Researcher: The target is endonuclease YncB, of the thermonuclease family, from Pseudomonadota.

Target sequence: MPAAVLLCLVIAVGDGDSLSARCDASQRPLQVRLATIDAPELRQAFGQAARSGLQGLCLHQRAQMHTLGHDAYGRTLAHVRCRGQDAAAAQVGAGLAWVPSRQAASQPQLYRLQQQARASGAGLWAQRRPMPPWDYRRRHGQP

Starting minibinder: MSKEEKIKKIAKETYEKAYKSYKQANKILKKIGQKLLTEEDFKELFYNMLVNELESFLLELEEE

Backbone model:
């Protein structure tokens, strides 16, 4: 299926890589996940900073969304632009989100932004041993 | 602060954040002539935000 382009009002930001948006007045707001990045969990180091970064960029803005499908939990996967800026790129460049290794080959611009953020010690890269959110979840969610 | 007190605080703060976001969104929707978010939309917004906050709280407890 071809990707759809939507213009949506961002009505809430859940964390550094998720938000709710009204795209169609006849539908309930979408629960949206930024497709290419992984932000710290809310109570993980830099989790609140990551949420605040996405809030500052997107909250109550009319965002452009390029939908890619749904994840296993039914959230809409999308690329999101707010204030003329790609939200994933803004989060990565500020050191507020990670580019998972599975995304690095298909996302060379995001990977380069992550390298730049690491080199400058931006955001979460100011930590000596930053823990990726997938490791954080695995350590606490493993049966 | 007890786990119960922390959960109540999370719920209260999450409700206030959800309500504030909802009100501001409706001000904007009214200004641009679009249909307002309903009370049911607000409840779903609050529920989703609360689940996110509580999941993170549970992860934090296991770390400690």
């Amino acid at each position: 299926m071809p990707a759809a382009v939507l213009l949506c009002l961002v009505i809430a930001v859940g964390d550094g890589d998720s938000l709710s948006a009204r795209c169609d007045a006849s539908q309930r707001p979408l629960q949206v996940r930024l497709a290419t990045i992984d932000a710290p969990e809310l109570r993980q180091a830099f989790g609140q900073a990551a949420r605040s970064g996405l809030q500052g960029l997107c909250l109550h803005q009319r965002a452009q969304m390029h939908t890619l499908g749904h994840d296993a939990y039914g959230r809409t996967l999308a690329h999101v632009r707010c204030r003329g800026q790609d939200a994933a790129a803004a989060q990565v460049g500020a050191g507020l989100a990670w580019v998972p290794s599975r995304q690095a080959a298909s996302q060379p611009q995001l990977y380069r932004l992550q390298q730049q953020a690491r080199a400058s010690g931006a955001g979460l890269w100011a930590q000596r041993r930053p823990m990726p959110p997938w490791d954080y979840r695995r350590r606490h969610g493993q049966p | 602060m007890s786990k119960e007190e922390k959960i109540k605080k999370i719920a209260k703060e999450t409700y206030e954040k959800a309500y504030k976001s909802y009100k501001q969104a409706n001000k904007i929707l009214k200004k641009i002539g679009q249909k307002l978010l309903t009370e049911e939309d607000f409840k779903e917004l609050f529920y989703n935000m609360l689940v996110n906050e509580l999941e993170s709280f549970l992860l934090e407890l296991e770390e400690e």

Modeller: Every structure and binding outcome here is predicted from a modelled interface, not measured.

Researcher: The first trial changes binder serine 21 to isoleucine. The serine, in helix 1, makes a backbone hydrogen bond to target His60. What does this do to the strength of the complex?

Modeller: It is predicted to weaken it greatly, so the starting design remains the incumbent. The variant finds no reliable binding position. A bulkier, branched, nonpolar side chain may fit poorly beside His60.

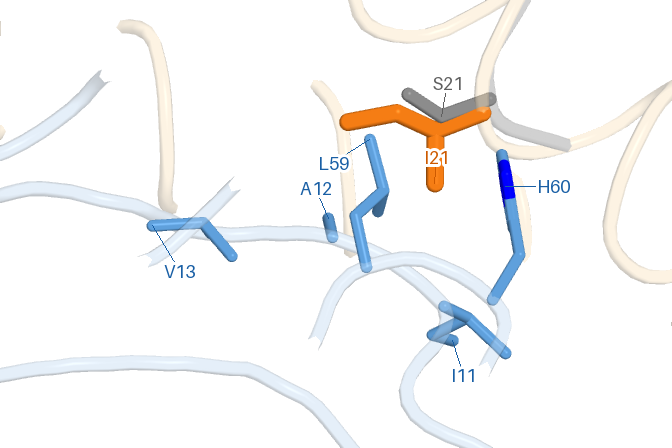
Serine 21 (gray) to isoleucine (orange), overlaid on the earlier pose, with target Ile11, Leu59 and His60 in blue. Here and below, any dashes link polar atoms that lie close in one sampled model; some don't hold up in repeat predictions, and the text doesn't count them.

Researcher: Consider two binder loop mutations, leucine 36 to histidine and glutamate 62 to valine. Leu36 has a backbone hydrogen bond to target Arg22, and Glu62 rests against target His140. Worth it?

Modeller: Probably not; binding is predicted to fall, and neither is kept. His36 preserves the backbone bond, but Val62 only grazes His140. Binder Asn52 and Glu63 lose hydrogen bonds to target Asp15 and His140, respectively. Loosening around His140 may contribute, though either mutation could be responsible.

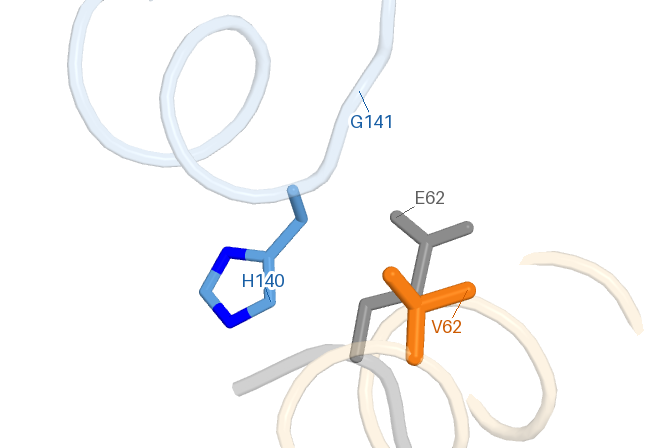
Glutamate 62 to valine, with target His140 and Gly141.

Researcher: Binder Ser21 and Leu36 make those backbone bonds to target His60 and Arg22. Does changing serine 21 to asparagine and leucine 36 to glutamate make this a weaker binder?

Modeller: No, a stronger one by prediction, and it becomes the incumbent. Both backbone bonds persist, although binder Asn52 loses its bond to target Asp15. Asparagine keeps position 21 compact and polar, and glutamate may complement the positive Arg22, but no new contact explains the gain.

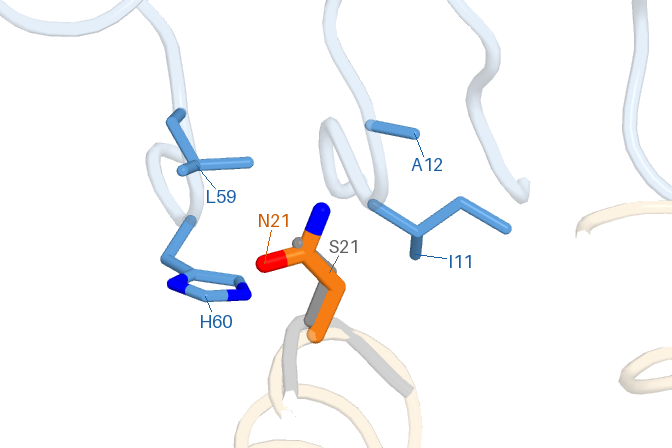
Serine 21 to asparagine, with target Ile11, Leu59 and His60.

Researcher: Leu37, in the binder's connecting loop, lies against target Ile11 and Arg22. Is it true that leucine 37 to glutamate would leave binding unaffected?

Modeller: No, predicted binding drops sharply, and leucine stays. No convincing complex emerges. Despite the nearby arginine, this site probably needs nonpolar packing, and burying a carboxylate against Ile11 would mean stripping away its water at a high cost.

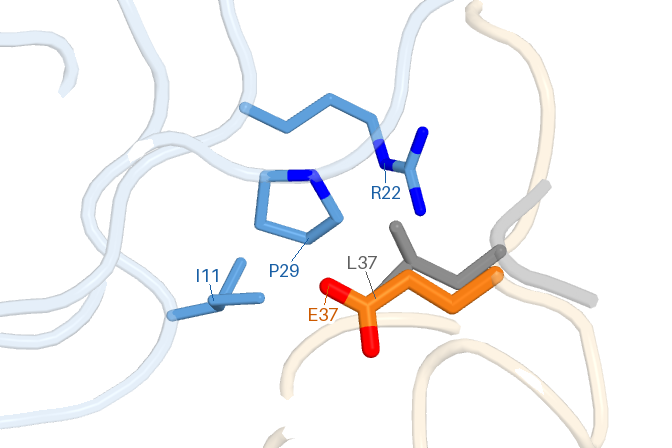
Leucine 37 to glutamate, with target Ile11, Arg22 and Pro29.

Researcher: In binder helix 2, Glu44 forms a salt bridge with target Arg28. Is the glutamate 44 to isoleucine variant a stronger binder than the incumbent?

Modeller: No, it is predicted to be about equivalent, so glutamate is retained. Ile44 leans against Arg28, and packing along the arginine may make up for the lost charge pair.

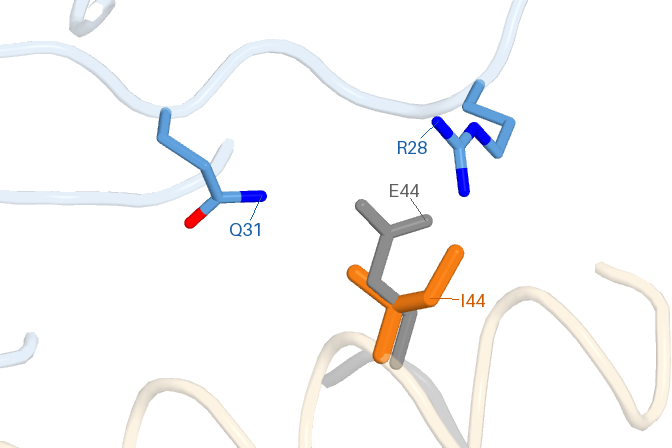
Glutamate 44 to isoleucine, with target Arg28 and Gln31.

Researcher: Also in helix 2, Asn52 hydrogen bonds to the backbone of target Gly14, while binder Leu59 contacts target Glu41, Tyr136, His140 and Gln142. What do asparagine 52 to aspartate and leucine 59 to glutamate do to the complex?

Modeller: They weaken it in the prediction and are dropped. Asp52 trades the Gly14 bond for contact with target Leu42, and Glu59 has only a hydrogen bond to Gln142. Binder Ser56 and Phe57 also lose contacts with the target's Leu42–Arg43 loop. Either new charge could be unsettling this part of the helix.

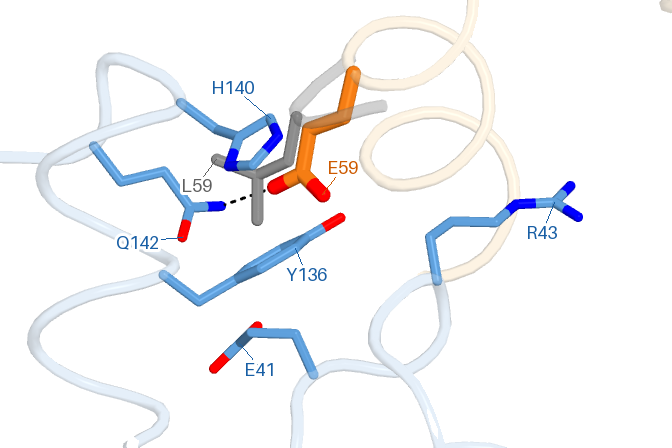
Leucine 59 to glutamate, with target Glu41, Tyr136, His140 and Gln142.

Researcher: Take asparagine 48 to methionine with glutamate 55 to tyrosine, both in binder helix 2. Asn48 touches and hydrogen bonds to target Gln31; Glu55 has no consistent partner. Are they worth making?

Modeller: Probably not; binding is expected to fall, so the incumbent stands. Met48 touches Gln31 without the hydrogen bond. Tyr55 meets and bonds to target Gln142, but binder Leu59 loses that residue, and binder Asn52 loses its bond to target Gly14. The added contacts apparently fail to repay the lost ones.

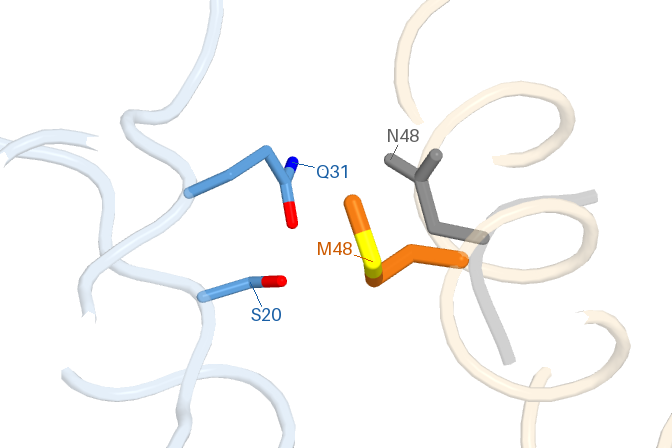
Asparagine 48 to methionine, with target Ser20 and Gln31.

Researcher: Binder Leu37 sits against target Ile11 and Arg22, while Glu53 in helix 2 touches target Leu42 and forms a salt bridge with Arg51. Do leucine 37 to methionine and glutamate 53 to aspartate make a weaker binder?

Modeller: Yes, much weaker as modelled, and neither carries forward. Met37 holds Ile11 but loses Arg22; Asp53 holds the salt bridge but loses Leu42. The backbone bonds from binder Asn21 and Glu36 also disappear. Both mutations conserve chemical character, which suggests that shape or reach matters at one or both sites.

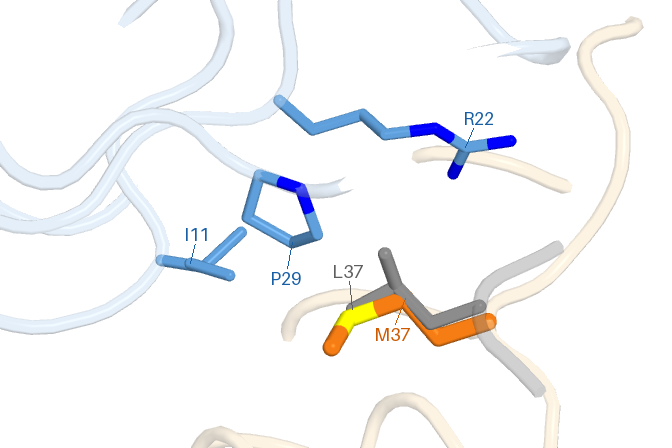
Leucine 37 to methionine, with target Ile11, Arg22 and Pro29.

Researcher: Binder Asn21 has its backbone bond to target His60, and binder Leu59 lies among target Glu41, Tyr136, His140 and Gln142. Is it true that asparagine 21 to serine plus leucine 59 to glutamate would leave binding unaffected?

Modeller: No, computed binding falls steeply, and the pair is discarded. Ser21 adds hydrogen bonds to His60 and the backbone of target Ile11. Glu59 leaves the leucine's partners for a salt bridge with target Arg43. Losing that packing is a plausible cause, although undoing the earlier mutation at 21 may also matter.

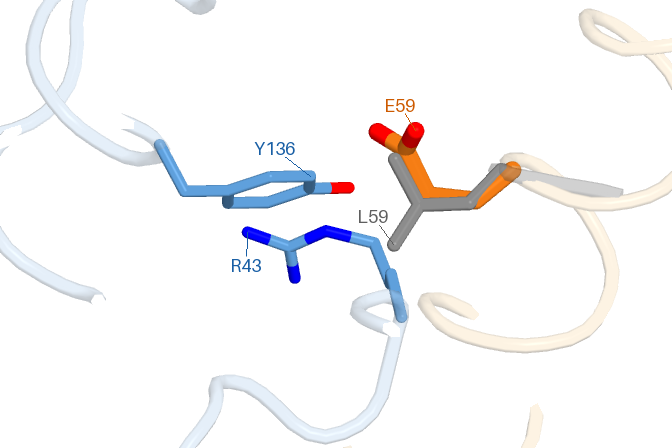
Leucine 59 to glutamate, with the old binder overlaid on the new pose, beside target Arg43 and Tyr136.

Researcher: Ser56 in binder helix 2 nestles against target Leu42 and Arg43, hydrogen bonding to the latter's backbone. Is the serine 56 to aspartate variant stronger than the incumbent?

Modeller: No, it is predicted to be weaker, so serine stays. Asp56 still touches Arg43 but loses Leu42 and the hydrogen bond, and binder Leu45, Phe57 and Leu59 lose some packing. A small hydroxyl probably suits this loop because it can donate a hydrogen bond, which a carboxylate cannot.

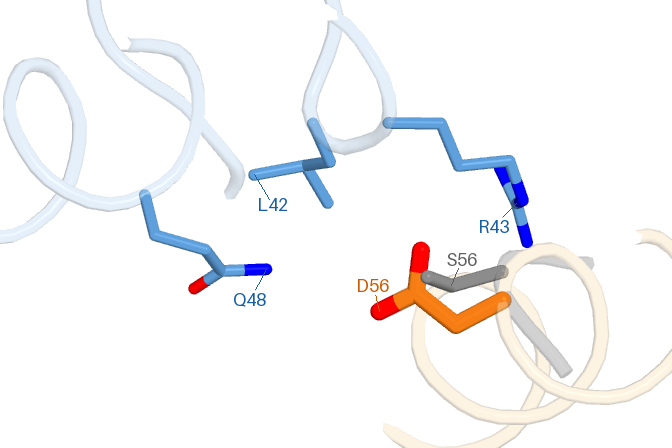
Serine 56 to aspartate, with the old binder overlaid on the new pose, beside target Leu42 and Arg43.

Researcher: Binder Glu53 touches target Leu42 and pairs with Arg51. What does glutamate 53 to methionine do to the strength of the complex?

Modeller: It weakens the modelled complex, and glutamate is kept. Met53 merely brushes Arg51 and no longer meets Leu42. Some packing appears elsewhere, but it seemingly cannot replace a side chain that supplies both charge pairing and contact with Leu42.

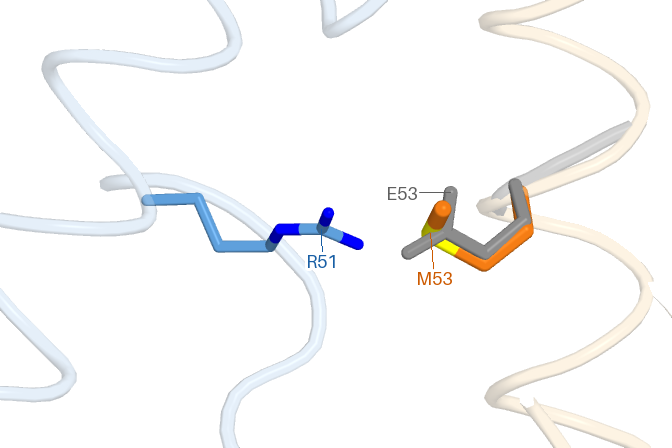
Glutamate 53 to methionine, with the old binder overlaid on the new pose, beside target Arg51.

Researcher: How about leucine 29 to alanine with aspartate 41 to glutamate? Leu29 in binder helix 1 contacts target Leu9, and Asp41 in helix 2 contacts target Pro29. Worth it?

Modeller: Probably not; a large loss of binding is predicted, and the incumbent holds. The variant has no dependable placement on the target. Alanine may leave a hydrophobic gap beside Leu9, but that cannot be separated from the effect of lengthening binder residue 41.

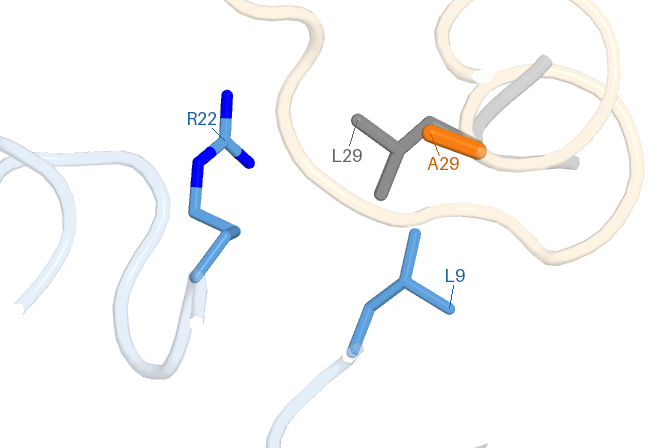
Leucine 29 to alanine, overlaid on the earlier pose, with target Leu9 and Arg22.

Researcher: In binder helix 1, Lys17 sits near the likewise positive target Arg51, and Ala25 touches target Ile11. Do lysine 17 to methionine and alanine 25 to serine make a weaker binder?

Modeller: No, a stronger one is predicted, and it becomes the incumbent. Met17 lies against Arg51, while Ser25 keeps Ile11 and adds a hydrogen bond to target His60. Binder Asn52 regains its bond to target Asp15, though binder Leu59 loses target Gln142. Relief of repulsion and the added hydrogen bonding could each contribute.

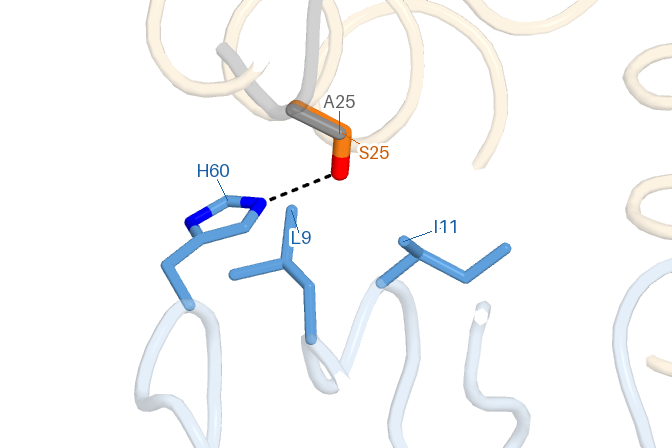
Alanine 25 to serine, with target Leu9, Ile11 and His60.

Researcher: Leu45 in binder helix 2 rests on target Ala12. Is it true that leucine 45 to isoleucine would leave binding unaffected?

Modeller: No, predicted binding rises, making this the incumbent. Ile45 contacts target Ile11 instead. Binder Asn21 gains contact with the target's Leu59, while binder Asn48 loses its packing against target Gln31. Branching closer to the backbone may fit the same nonpolar bulk more snugly against this strand.

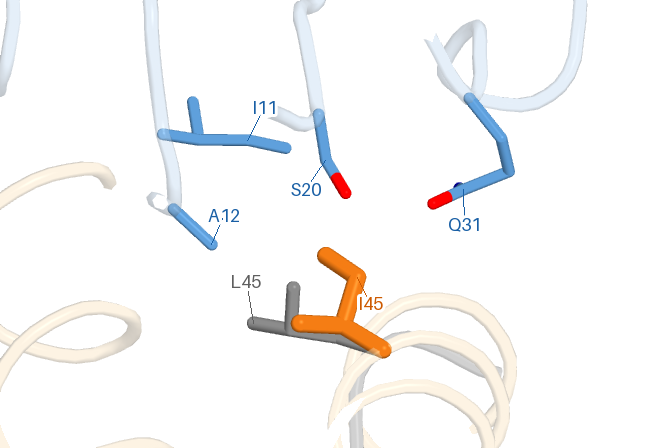
Leucine 45 to isoleucine, with target Ile11, Ala12, Ser20 and Gln31.

Researcher: Glu63, in the binder's tail, has no lasting target contact in the incumbent. Is the glutamate 63 to alanine variant a stronger binder?

Modeller: No, computed binding is about the same, and the mutation is not adopted. Ala63 reaches target His140, but a small contact from a presumably mobile tail may be worth little.

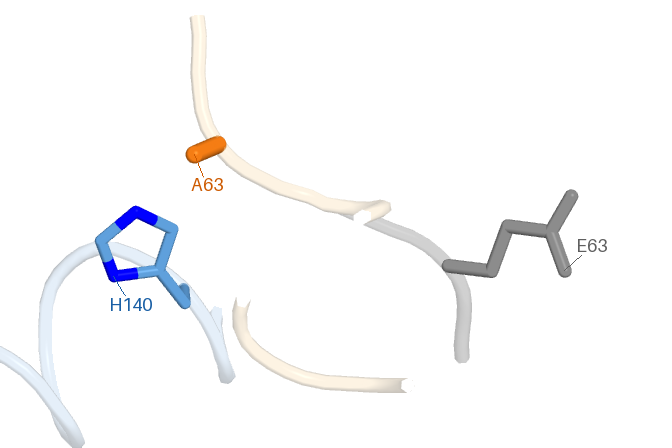
Glutamate 63 to alanine, with the old binder overlaid on the new pose, beside target His140.

Researcher: Binder Ser56 now touches target Leu42 and Arg43 and hydrogen bonds to both backbones. What does serine 56 to lysine do to the complex?

Modeller: It is predicted to weaken it severely, so serine remains. No trustworthy bound arrangement is found. Since aspartate also fares worse here, the likely need is for a small, neutral side chain that fits close to the target backbone.

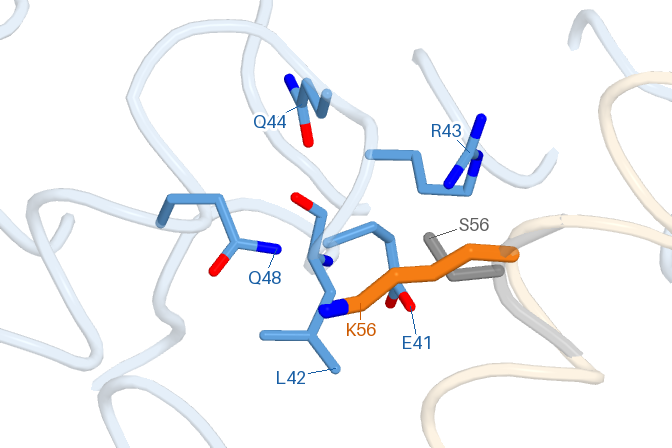
Serine 56 to lysine, overlaid on the earlier pose, with target Leu42, Arg43 and Gln44.

Researcher: Consider methionine 49 to phenylalanine with leucine 59 to glutamate, in binder helix 2. Met49 skims target Ala12 and Val13; Leu59 contacts target Glu41, Tyr136, Arg137 and His140. Worth making?

Modeller: Probably not; expected binding falls a long way, and both are set aside. The complex is too uncertain to read contacts from. The rigid ring might crowd the target strand, and glutamate may forfeit the leucine's packing. Every trial containing Glu59 fares worse, but each includes another mutation.

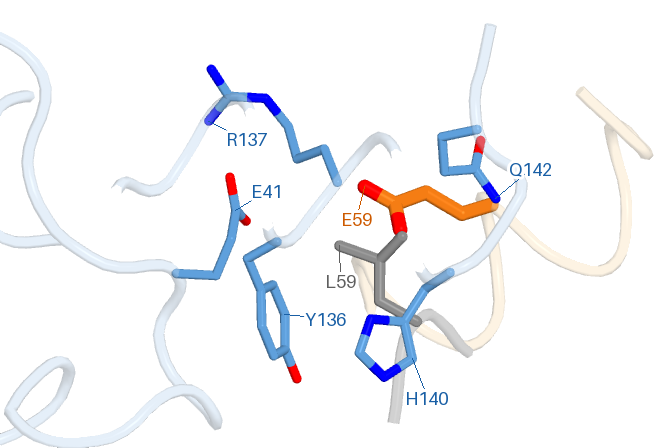
Leucine 59 to glutamate, overlaid on the earlier pose, with target Glu41, Tyr136, Arg137 and His140.

Researcher: Binder Asp41 touches target Pro29, and binder Glu53 engages target Leu42 and Arg51. Do aspartate 41 to asparagine and glutamate 53 to isoleucine make a weaker binder?

Modeller: Yes, far weaker by prediction, so neither is kept. Asn41 retains Pro29 and Ile53 retains Leu42, but the Arg51 salt bridge is gone. Binder Asn52 loses its bond to target Gly14, and binder Leu59 and Glu60 lose some packing. The missing charge pair probably contributes, as with methionine at 53, though Asn41 may share the blame.

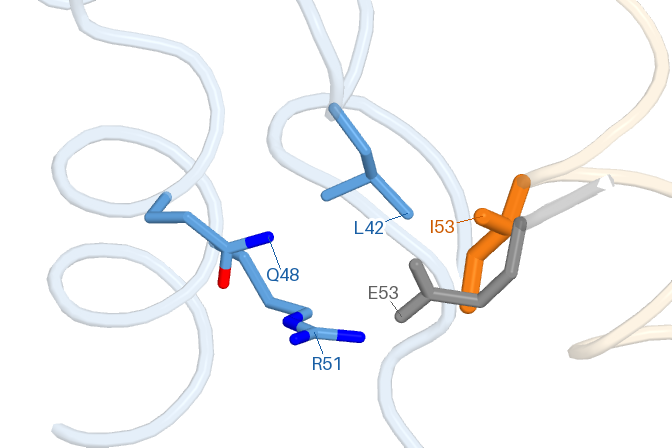
Glutamate 53 to isoleucine, with target Leu42, Gln48 and Arg51.

Researcher: Which design is best overall?

Modeller: The one combining lysine 17 to methionine, serine 21 to asparagine, alanine 25 to serine, leucine 36 to glutamate and leucine 45 to isoleucine. It is predicted to bind far better than the starting design, with a confidently modelled interface.

Final sequence: MSKEEKIKKIAKETYEMAYKNYKQSNKILKKIGQKELTEEDFKEIFYNMLVNELESFLLELEEE

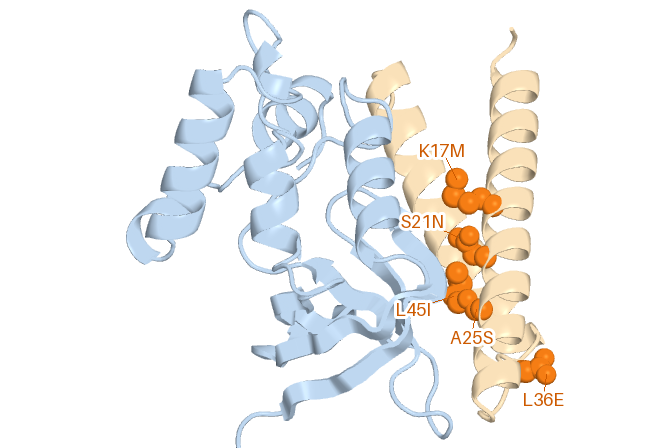
The final complex, with the target pale blue, the binder pale orange and side chains that differ from the start as orange spheres.

Researcher: What does this target want from a binder?

Modeller: The predictions favor nonpolar cover over target Leu9 and Ile11, supplied by binder Ile28, Leu29, Leu37 and Ile45. Shape counts there, with isoleucine preferred to leucine at 45. Beside target His60 they favor compact polar residues, Asn21 and Ser25, while the binder loop carrying Glu36 makes backbone bonds to target Arg22. Near target Arg51, they favor an uncharged Met17 and a Glu53 that forms the salt bridge while also reaching target Leu42. The gains at binder positions 17, 21, 25 and 36 come in pairs, so individual credit is uncertain.

Farther along helix 2, the favored design bonds Asn52 to target Gly14 and Asp15, tucks a small Ser56 against the target's Leu42–Arg43 backbone, and sets a nonpolar Leu59 against target Tyr136 and His140. The predictions argue against isoleucine at binder position 21, a carboxylate at 37, removing the charge at 53, larger charged residues at 56 and, less directly, glutamate at 59.